# Antibody recognition of a charged surface on a bacterial mRNA interferase

The site on this bacterial mRNA interferase posed a problem of charge and shape. Its loops and strands presented many arginines, interspersed with aspartates and a few aliphatic side chains. Burying such a surface strips water from charged groups, a cost that a binder must repay through polar partners or close packing. Here an antibody Fv was altered in successive rounds, each compared with the best design so far, termed the parent sequence. All structures and binding changes were predicted computationally, and none was measured.

Target sequence: MLNSGDVVTLDLGPPSGREAGRRRPAVVVTAERLLETSPSVVHVVPLTTTLRGFGSEVAIEPDGSNGLRRPSAAQCQHVRAVSIDRVDRIVGNVGSIVLAEIRETLGLILDIPS

Starting Fv: VH: QVQLVQSGAEVKKPGESVKVSCKASGYTFTSLTIHWVRQAPGQGLEWMGWIVALNGRTQYNEKFKGRVTITADKSTSTAYMELSSLRSEDTAVYYCARDRNGLDYWGQGTTVTVSS VL: DIQMTQSPSSLSASVGDRVTITCKASQNIDEDLAWYQQKPGKAPKLLISSADYLESGVPSRFSGSGSGTDFTLTISSLQPEDFATYFCQQDNTLVATFGQGTKVEIK

Computed backbone of the complex, before any changes:
Amino acid sequence: MLNSGDVVTLDLGPPSGREAGRRRPAVVVTAERLLETSPSVVHVVPLTTTLRGFGSEVAIEPDGSNGLRRPSAAQCQHVRAVSIDRVDRIVGNVGSIVLAEIRETLGLILDIPS
Amino acid sequence: QVQLVQSGAEVKKPGESVKVSCKASGYTFTSLTIHWVRQAPGQGLEWMGWIVALNGRTQYNEKFKGRVTITADKSTSTAYMELSSLRSEDTAVYYCARDRNGLDYWGQGTTVTVSS
Amino acid sequence: DIQMTQSPSSLSASVGDRVTITCKASQNIDEDLAWYQQKPGKAPKLLISSADYLESGVPSRFSGSGSGTDFTLTISSLQPEDFATYFCQQDNTLVATFGQGTKVEIK
């Protein structure tokens, strides 16, 4: 059901105290072969509309296929595991080129030999 | 051609329940959420809740908690909203709507009239 | 919950007028605001998402602006078919919230 590069919206529980939970966009970066096993946990890179130009972030423009409405940055430094049950919506896919940029950036952050 | 087609109008008595259906077509039903929104005569839009079609997880407006149940049937691409313990104040048009980047497609609405 | 307050509650305007409707959120919602148009007897129609993104098939006389707590829908030159009620809605949180609506009447 999920594919690598999917742009999703996550149900993140209350950020603190008695506040309502927030909906947050992210890119699925879990390997496609792992997704095919229907895992209970997936790996995501959060998206933000706060564009800071950090080397650990990949800029993504809205393109009709990715489901984004605003210029965004994939914050690779904040890669995290989430339960698949937190995925609310699949609004598009970033495509193979942007996904490769995100994975290259993750490799740099994690010191993975290229 | 995304479409959301709702079940027909209902007339109910106080204390009864109503179950409204919303059949989706023209997109992958499990990829998005379905919201339920009602509108009493002459009034604004009132959000009731949503369901994640993929896994059945729901969120409800606190005002309706305990009286509203939203479900989805993936095999028929249909969402349902059931409102129990009906009161005259529940007379309204009930809409389902798909949420992608906002509520971009809406059902035609289902009028529910609650009267003695 | 986040409260959404629209102003004005109603207005009357002539064809060709510039119409401005405001929506204020009780707390920061970034750009997570949508605008809907509803004509009598019809379901609402999404006009604008993400505060300023004009949805497909919506006439270019409609525009949105704002961020944080203060948002504006503008109709640059009101047309007879723009007689309707307009709603804002935040989707920053898991609990969706609509504004109370603004009725636009053609003079």
């Amino acid at each position: 059901m999920l594919n690598s590069g999917d742009v999703v919206t996550l149900d993140l529980g209350p950020p603190s105290g008695r506040e309502a939970g927030r909906r947050r966009p992210a890119v699925v970066v879990t390997a496609e072969r792992l997704l095919e096993t229907s895992p209970s946990v997936v790996h995501v890179v959060p998206l933000t509309t706060t564009l800071r130009g950090f080397g650990s972030e990949v800029a993504i423009e809205p393109d009709g296929s990715n489901g984004l409405r605003r210029p965004s940055a994939a914050q690779c430094q904040h890669v995290r595991a989430v339960s698949i049950d937190r995925v609310d919506r699949i609004v598009g896919n970033v495509g193979s080129i942007v996904l490769a940029e995100i994975r290259e950036t993750l490799g740099l952050i994690l010191d993975i030999p290229s | 051609q995304v479409q959301l087609v709702q079940s027909g109008a209902e007339v109910k008595k106080p204390g009864e329940s109503v179950k409204v259906s919303c059949k989706a077509s023209g997109y992958t039903f499990t990829s998005l959420t379905i919201h339920w929104v009602r509108q009493a005569p002459g009034q604004g839009l009132e959000w009731m809740g949503w369901i994640v079609a993929l896994n059945g997880r729901t969120q409800y407006n606190e005002k309706f908690k305990g009286r509203v149940t939203i479900t989805a049937d993936k095999s028929t691409s249909t969402a349902y909203m059931e409102l129990s313990s009906l009161r005259s104040e529940d007379t309204a048009v009930y809409y389902c709507a798909r949420d992608r980047n906002g509520l971009d497609y809406w059902g035609q609405g289902t009028t529910v009239t609650v009267s003695s | 919950d986040i409260q959404m307050t629209q102003s004005p509650s109603s207005l009357s305007a002539s064809v060709g007028d510039r119409v401005t409707i405001t929506c204020k959120a009780s707390q920061n919602i970034d750009e997570d605001l949508a605008w809907y148009q509803q004509k009598p007897g019809k379901a609402p129609k999404l006009l604008i998402s993400s505060a300023d993104y004009l949805e497909s098939g919506v006439p270019s006389r409609f525009s949105g602006s704002g961020s944080g707590t203060d948002f504006t829908l503008t109709i640059s030159s009101l047309q007879p078919e723009d007689f309707a009620t307009y709603f804002c809605q935040q989707d920053n949180t898991l609990v969706a919230t609509f504004g109370q609506g603004t009725k636009v009447e053609i003079k």

Residues are numbered sequentially along each chain. Antibody residues are labelled heavy or light.

## 1. Heavy Thr33Pro

Heavy Thr33, in CDR-H1, lay against target Asp88. Its replacement by proline raised predicted affinity, and the variant became the parent sequence. Pro33 touched both Asp88 and Arg89 of the target, while heavy Trp50 gained contact with Asp88. The compact ring may have fitted this strand more closely while stiffening the antibody loop.

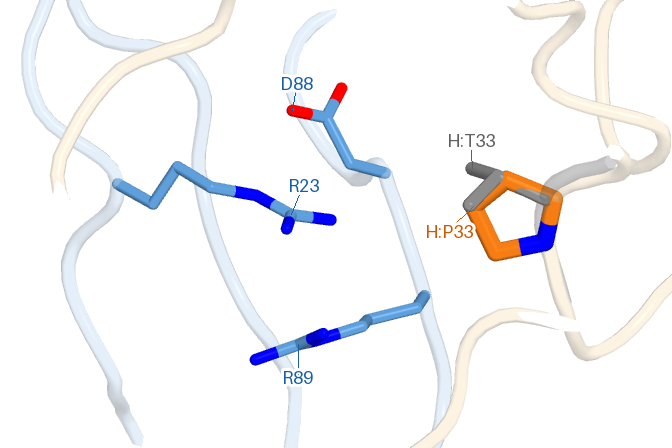
Heavy Thr33Pro near target Arg23, Asp88 and Arg89, with the old side chain gray, the new one orange and target residues blue. These views use one predicted model apiece and draw its polar contacts as dashes; some don't hold up in repeat predictions, and the text doesn't count them.

## 2. Heavy Asp99Trp

Heavy Asp99, in CDR-H3, formed salt bridges with target Arg23 and Arg89. Tryptophan was expected to weaken the complex greatly and was not retained. It still touched Arg89, but the salt bridges disappeared, as did the backbone hydrogen bond from heavy Arg100 to that residue. The large indole probably suited this polar space poorly and disturbed its neighbour.

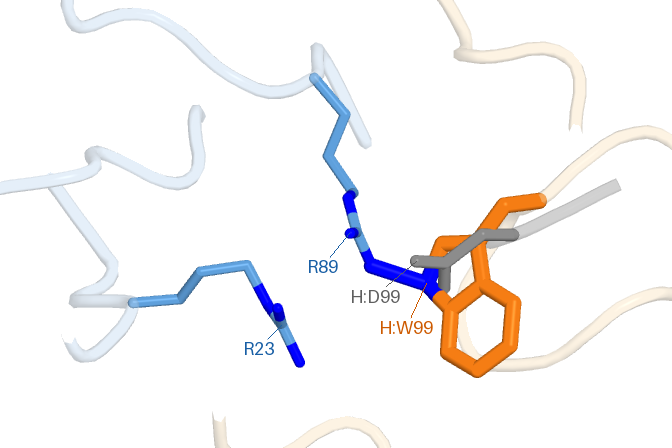
Heavy Asp99Trp with target Arg23 and Arg89.

## 3. Heavy Ser31Arg and Val52Phe

Heavy Ser31, in CDR-H1, touched target Ile90 and shared a backbone hydrogen bond with it, while heavy Val52, in CDR-H2, met target Asp88. Together the replacements yielded a binder predicted to grip more firmly, and both entered the parent sequence.

Arg31 kept the Ile90 contacts and added a salt bridge to target Asp6, with hydrogen bonds to Asn3 and the Met1 backbone. Phe52 spread across target Val87 to Ile90. Either charge pairing or broader packing could have helped, and this round did not separate them.

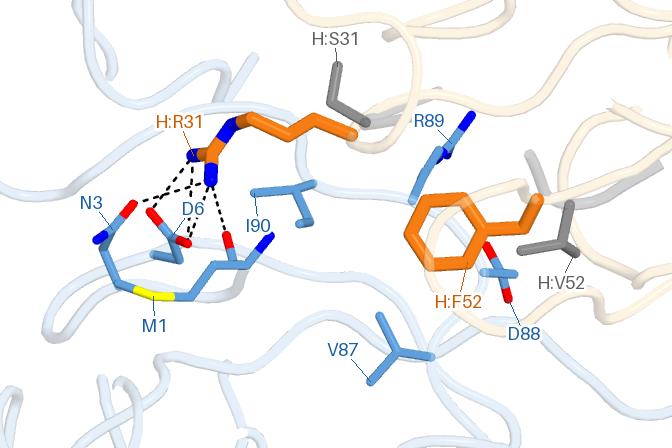
Heavy Ser31Arg and Val52Phe with target Met1, Asn3, Asp6 and Val87 to Ile90.

## 4. Heavy Arg31Leu

Heavy Arg31 linked the target's amino-terminal segment to Ile90. With leucine in its place, computed affinity fell sharply, and arginine was kept. Leu31 preserved the Ile90 contacts but lost those to target Met1, Asn3 and Asp6. A hydrophobic side chain appeared to be a poor partner for this polar patch.

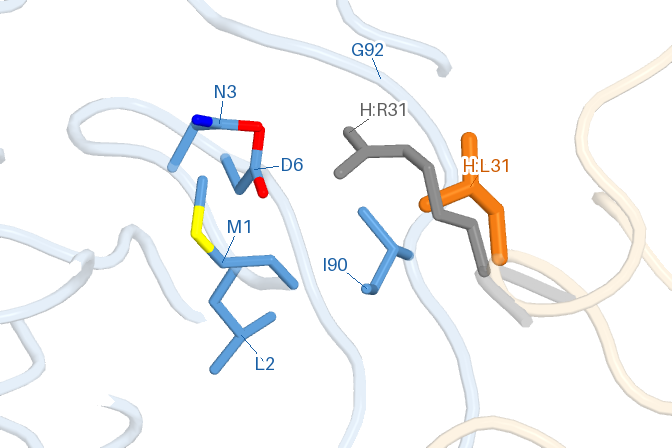
Heavy Arg31Leu with target Met1, Leu2, Asn3, Asp6, Ile90 and Gly92.

## 5. Light Glu31Tyr

Light Glu31, in CDR-L1, rested against target Arg70. Predicted affinity was essentially flat with tyrosine, so the parent sequence stood. Tyr31 touched the same arginine. Glutamate had formed no salt bridge there, which may explain why its charge was dispensable.

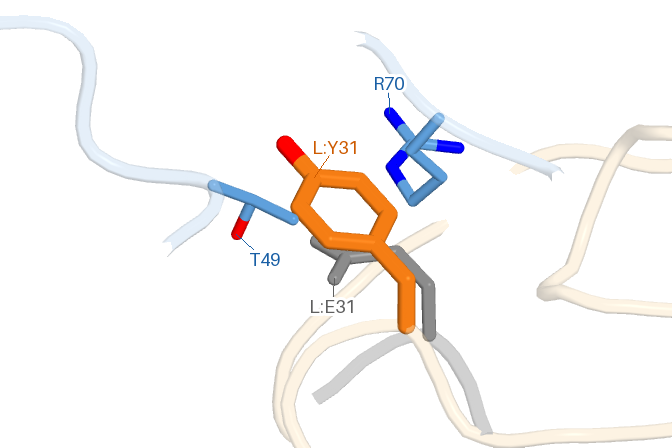
Light Glu31Tyr with target Thr49 and Arg70.

## 6. Heavy Asn101Ser

Heavy Asn101, in CDR-H3, hydrogen-bonded to the backbone of target Gly67 and touched Arg69. Serine was expected to leave the complex about as stable and was not adopted. It reproduced both interactions, suggesting that a small hydroxyl could serve in place of the amide.

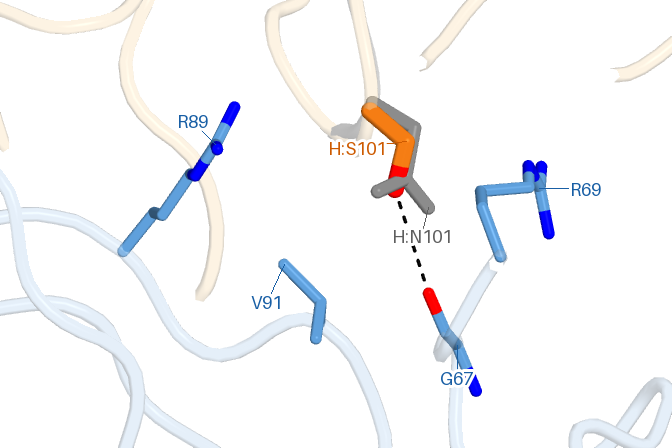
Heavy Asn101Ser with target Gly67, Arg69, Arg89 and Val91.

## 7. Heavy Arg100Asp and light Leu94Lys

Heavy Arg100, in CDR-H3, hydrogen-bonded to the target backbone at Gly64 and Val91 and, through its own backbone, to Arg89, although it lay near the like charge of Arg69. Light Leu94, in CDR-L3, contacted target Asp11, Gly21, Arg23 and Asp88. The double replacement gave a binder modelled to hold far less firmly, and it was discarded.

Asp100 only grazed target Arg69 and Val91. Lys94 gained a salt bridge to Asp11 and kept a backbone bond to Gly21, but gave up leucine's other packing. Apparently, better charge matching did not compensate for the lost contacts, though neither replacement could be blamed individually.

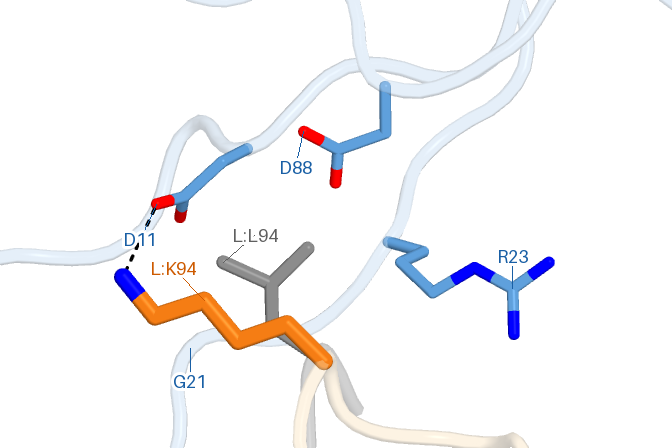
Light Leu94Lys with target Asp11, Gly21, Arg23 and Asp88.

## 8. Light Asn92Gln

Light Asn92, in CDR-L3, hydrogen-bonded to target Arg22 and paired backbones with Arg23. With glutamine, predicted affinity held steady, and asparagine remained. Gln92 preserved both interactions and lay more closely against Arg22, so the longer amide seemed to be accommodated without advantage.

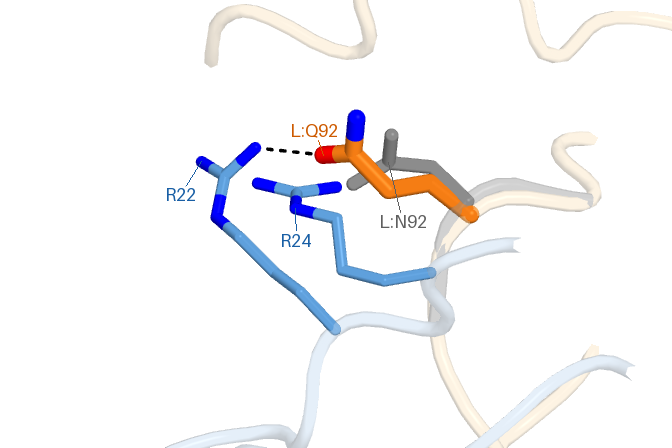
Light Asn92Gln with target Arg22 and Arg24.

## 9. Light Ser49Gln

Light Ser49, a framework residue, hydrogen-bonded to target Arg69. Glutamine lowered predicted affinity and was rejected. It touched Arg69 without the hydrogen bond, and the salt bridge from light Glu55 to that arginine was also lost. The longer side chain probably disrupted the polar arrangement around Arg69.

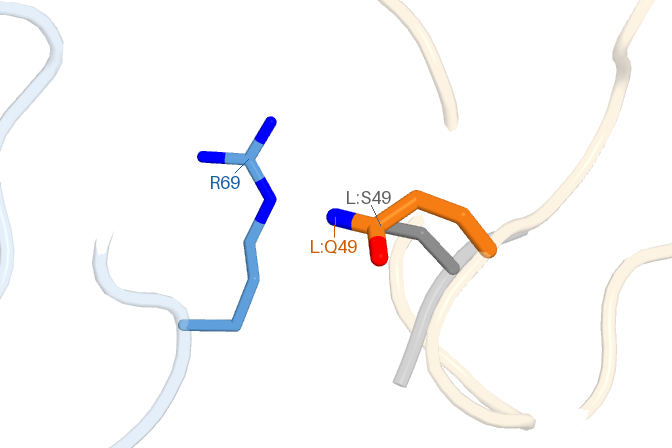
Light Ser49Gln with target Arg69.

## 10. Heavy Arg31Ile and light Asn92Tyr

Heavy Arg31 engaged target Met1, Asn3, Asp6 and Ile90, while light Asn92 bonded to target Arg22 and Arg23. These replacements were expected to weaken the complex substantially, and neither was kept. Ile31 retained only the Ile90 contacts. Tyr92 kept the backbone bond to Arg23 but lay against Arg22 without hydrogen bonding. The resemblance to round 4 implicated heavy position 31, although tyrosine may have contributed.

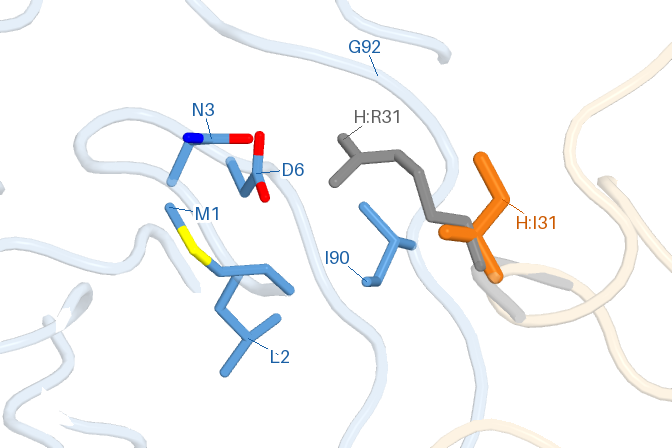
Heavy Arg31Ile with target Met1, Leu2, Asn3, Asp6, Ile90 and Gly92.

## 11. Heavy Arg31Lys and light Asn28Arg

Heavy Arg31 held the polar contacts around target Asp6, and light Asn28, in CDR-L1, bonded through its backbone to target Arg22. The resulting binder was predicted to grip about as firmly as the parent sequence, which was retained.

Arg28 preserved the backbone bond. Lys31, like leucine and isoleucine, kept only the Ile90 contacts, so the contacts alone did not explain the different outcome. Positive charge near Asp6 may have mattered more than particular hydrogen bonds, though compensation by Arg28 could not be excluded.

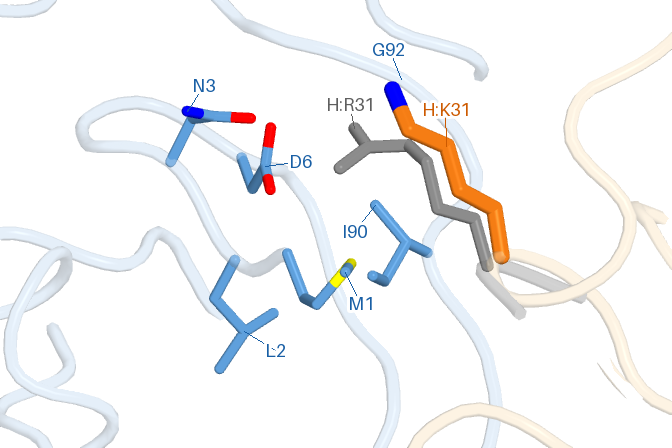
Heavy Arg31Lys with target Met1, Leu2, Asn3, Asp6, Ile90 and Gly92.

## 12. Heavy Asp99His

Heavy Asp99 paired with target Arg23 and Arg89. On replacement by histidine, computed affinity changed little, and aspartate stayed. His99 lost the salt bridges but touched and hydrogen-bonded to Arg89. Negative charge therefore seemed inessential, and tryptophan's penalty in round 2 more likely reflected its bulk or its lack of a polar bond to Arg89.

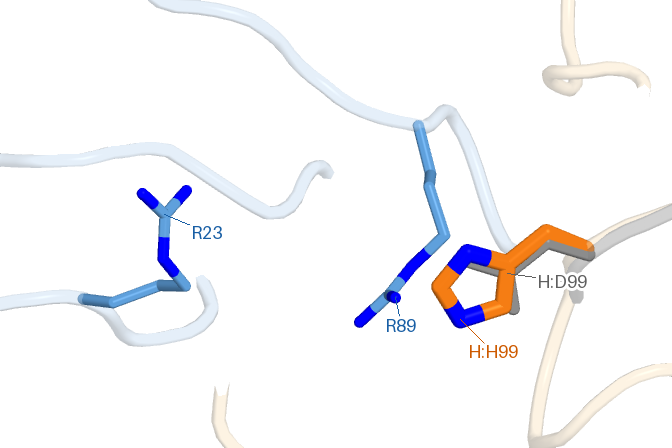
Heavy Asp99His with target Arg23 and Arg89.

## 13. Heavy Gly102Thr and light Ser49Gly

Heavy Gly102, in CDR-H3, made only glancing contact with target Arg89, whereas light Ser49 hydrogen-bonded to target Arg69. Predicted affinity declined with this pair, which was set aside. Thr102 formed a hydrogen bond to Arg69, but Gly49 scarcely reached it, and heavy Arg100 lost its backbone bond to Arg89. Loss of the serine hydroxyl was a plausible cause, consistent with round 9, but so was a shift in CDR-H3.

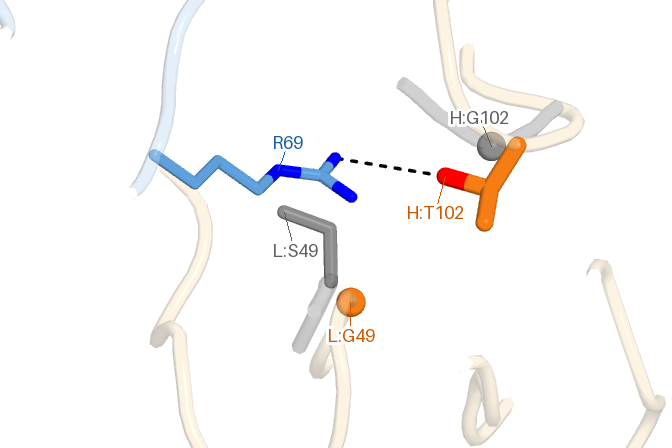
Heavy Gly102Thr and light Ser49Gly with target Arg69.

## 14. Light Leu94Phe

Light Leu94 sat among target Asp11, Gly21, Arg23 and Asp88, with a backbone hydrogen bond to Gly21. Phenylalanine was expected to strengthen the complex and was carried forward. It lost that bond but kept the packing and extended it to target Leu10 and Arg22, while light Gln27 gained a hydrogen bond to Arg22. The ring probably filled the space more completely, its flat face suiting the nearby arginines.

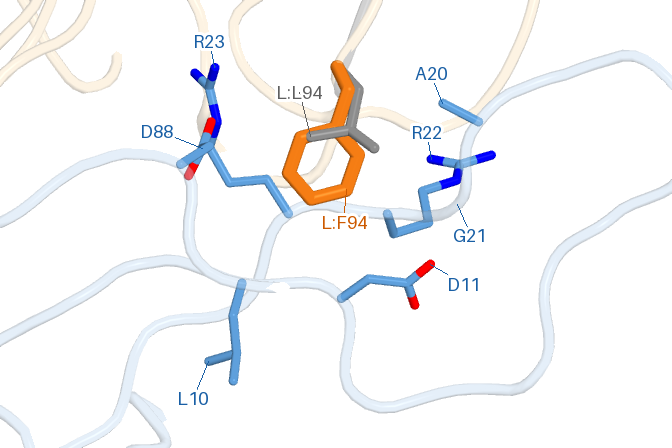
Light Leu94Phe with target Leu10, Asp11, Ala20 to Arg23 and Asp88.

## 15. Heavy Asn55Ser and light Thr93Pro

Heavy Asn55, in CDR-H2, hydrogen-bonded to the target backbone at Ile84 and Val87. Light Thr93, in CDR-L3, only brushed target Gly21 to Arg23. The pair yielded a binder with a much weaker predicted grip, and the parent sequence was kept.

Ser55 lost the hydrogen bonds and just reached target Asp85, while Pro93 remained peripheral. Heavy Pro33 and Trp50 also lost contact with target Asp88. Serine may have been too short, or proline may have strained CDR-L3.

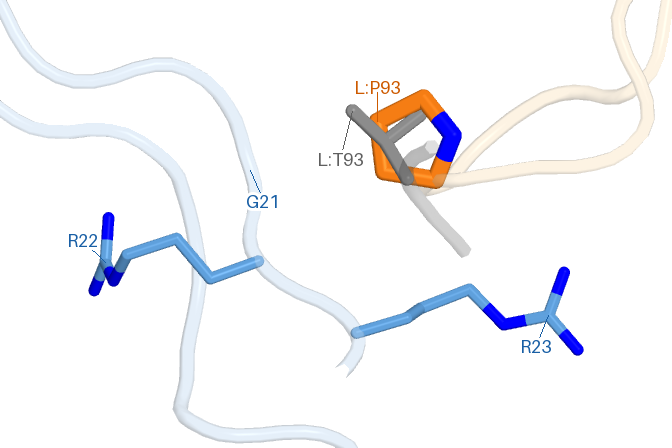
Light Thr93Pro with target Gly21, Arg22 and Arg23.

## The resulting design and the preferences of the site

The best design came from round 14 and combined heavy Ser31Arg, Thr33Pro and Val52Phe with light Leu94Phe. It was predicted to bind far better than the starting Fv, with a confidently modelled interface.

Final Fv: VH: QVQLVQSGAEVKKPGESVKVSCKASGYTFTRLPIHWVRQAPGQGLEWMGWIFALNGRTQYNEKFKGRVTITADKSTSTAYMELSSLRSEDTAVYYCARDRNGLDYWGQGTTVTVSS VL: DIQMTQSPSSLSASVGDRVTITCKASQNIDEDLAWYQQKPGKAPKLLISSADYLESGVPSRFSGSGSGTDFTLTISSLQPEDFATYFCQQDNTFVATFGQGTKVEIK

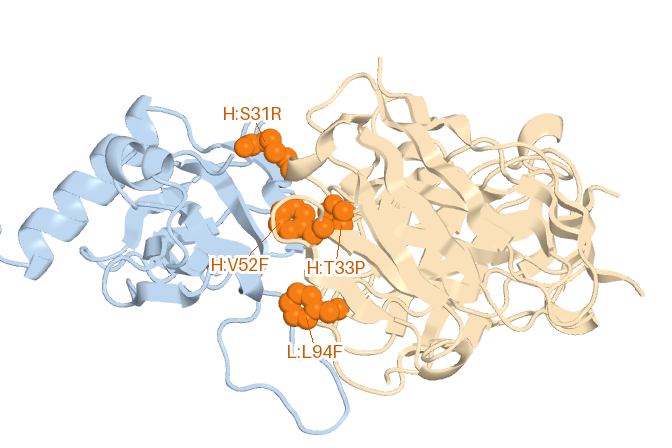
The final complex, with the target pale blue, the antibody pale orange and side chains that differ from the start shown as orange spheres.

The predictions favored close packing over target Val87 to Ile90, supplied by heavy Pro33 and Phe52, and an aromatic ring at light 94 between target Leu10, Arg23 and Asp88. They also favored a positive side chain at heavy 31 near target Asp6, a modestly sized polar one at heavy 99 beside Arg89, and serine at light 49 facing Arg69. Heavy Arg100 and Asn55, which bonded to the target backbone, appeared worth preserving, although each was changed only in combination. Light 31 tolerated tyrosine, light 92 glutamine and heavy 101 serine.

The predictions disfavored aliphatic residues at heavy 31, tryptophan at heavy 99 and glutamine at light 49. They also cautioned against sacrificing packing and backbone hydrogen bonds merely to match the target's charges.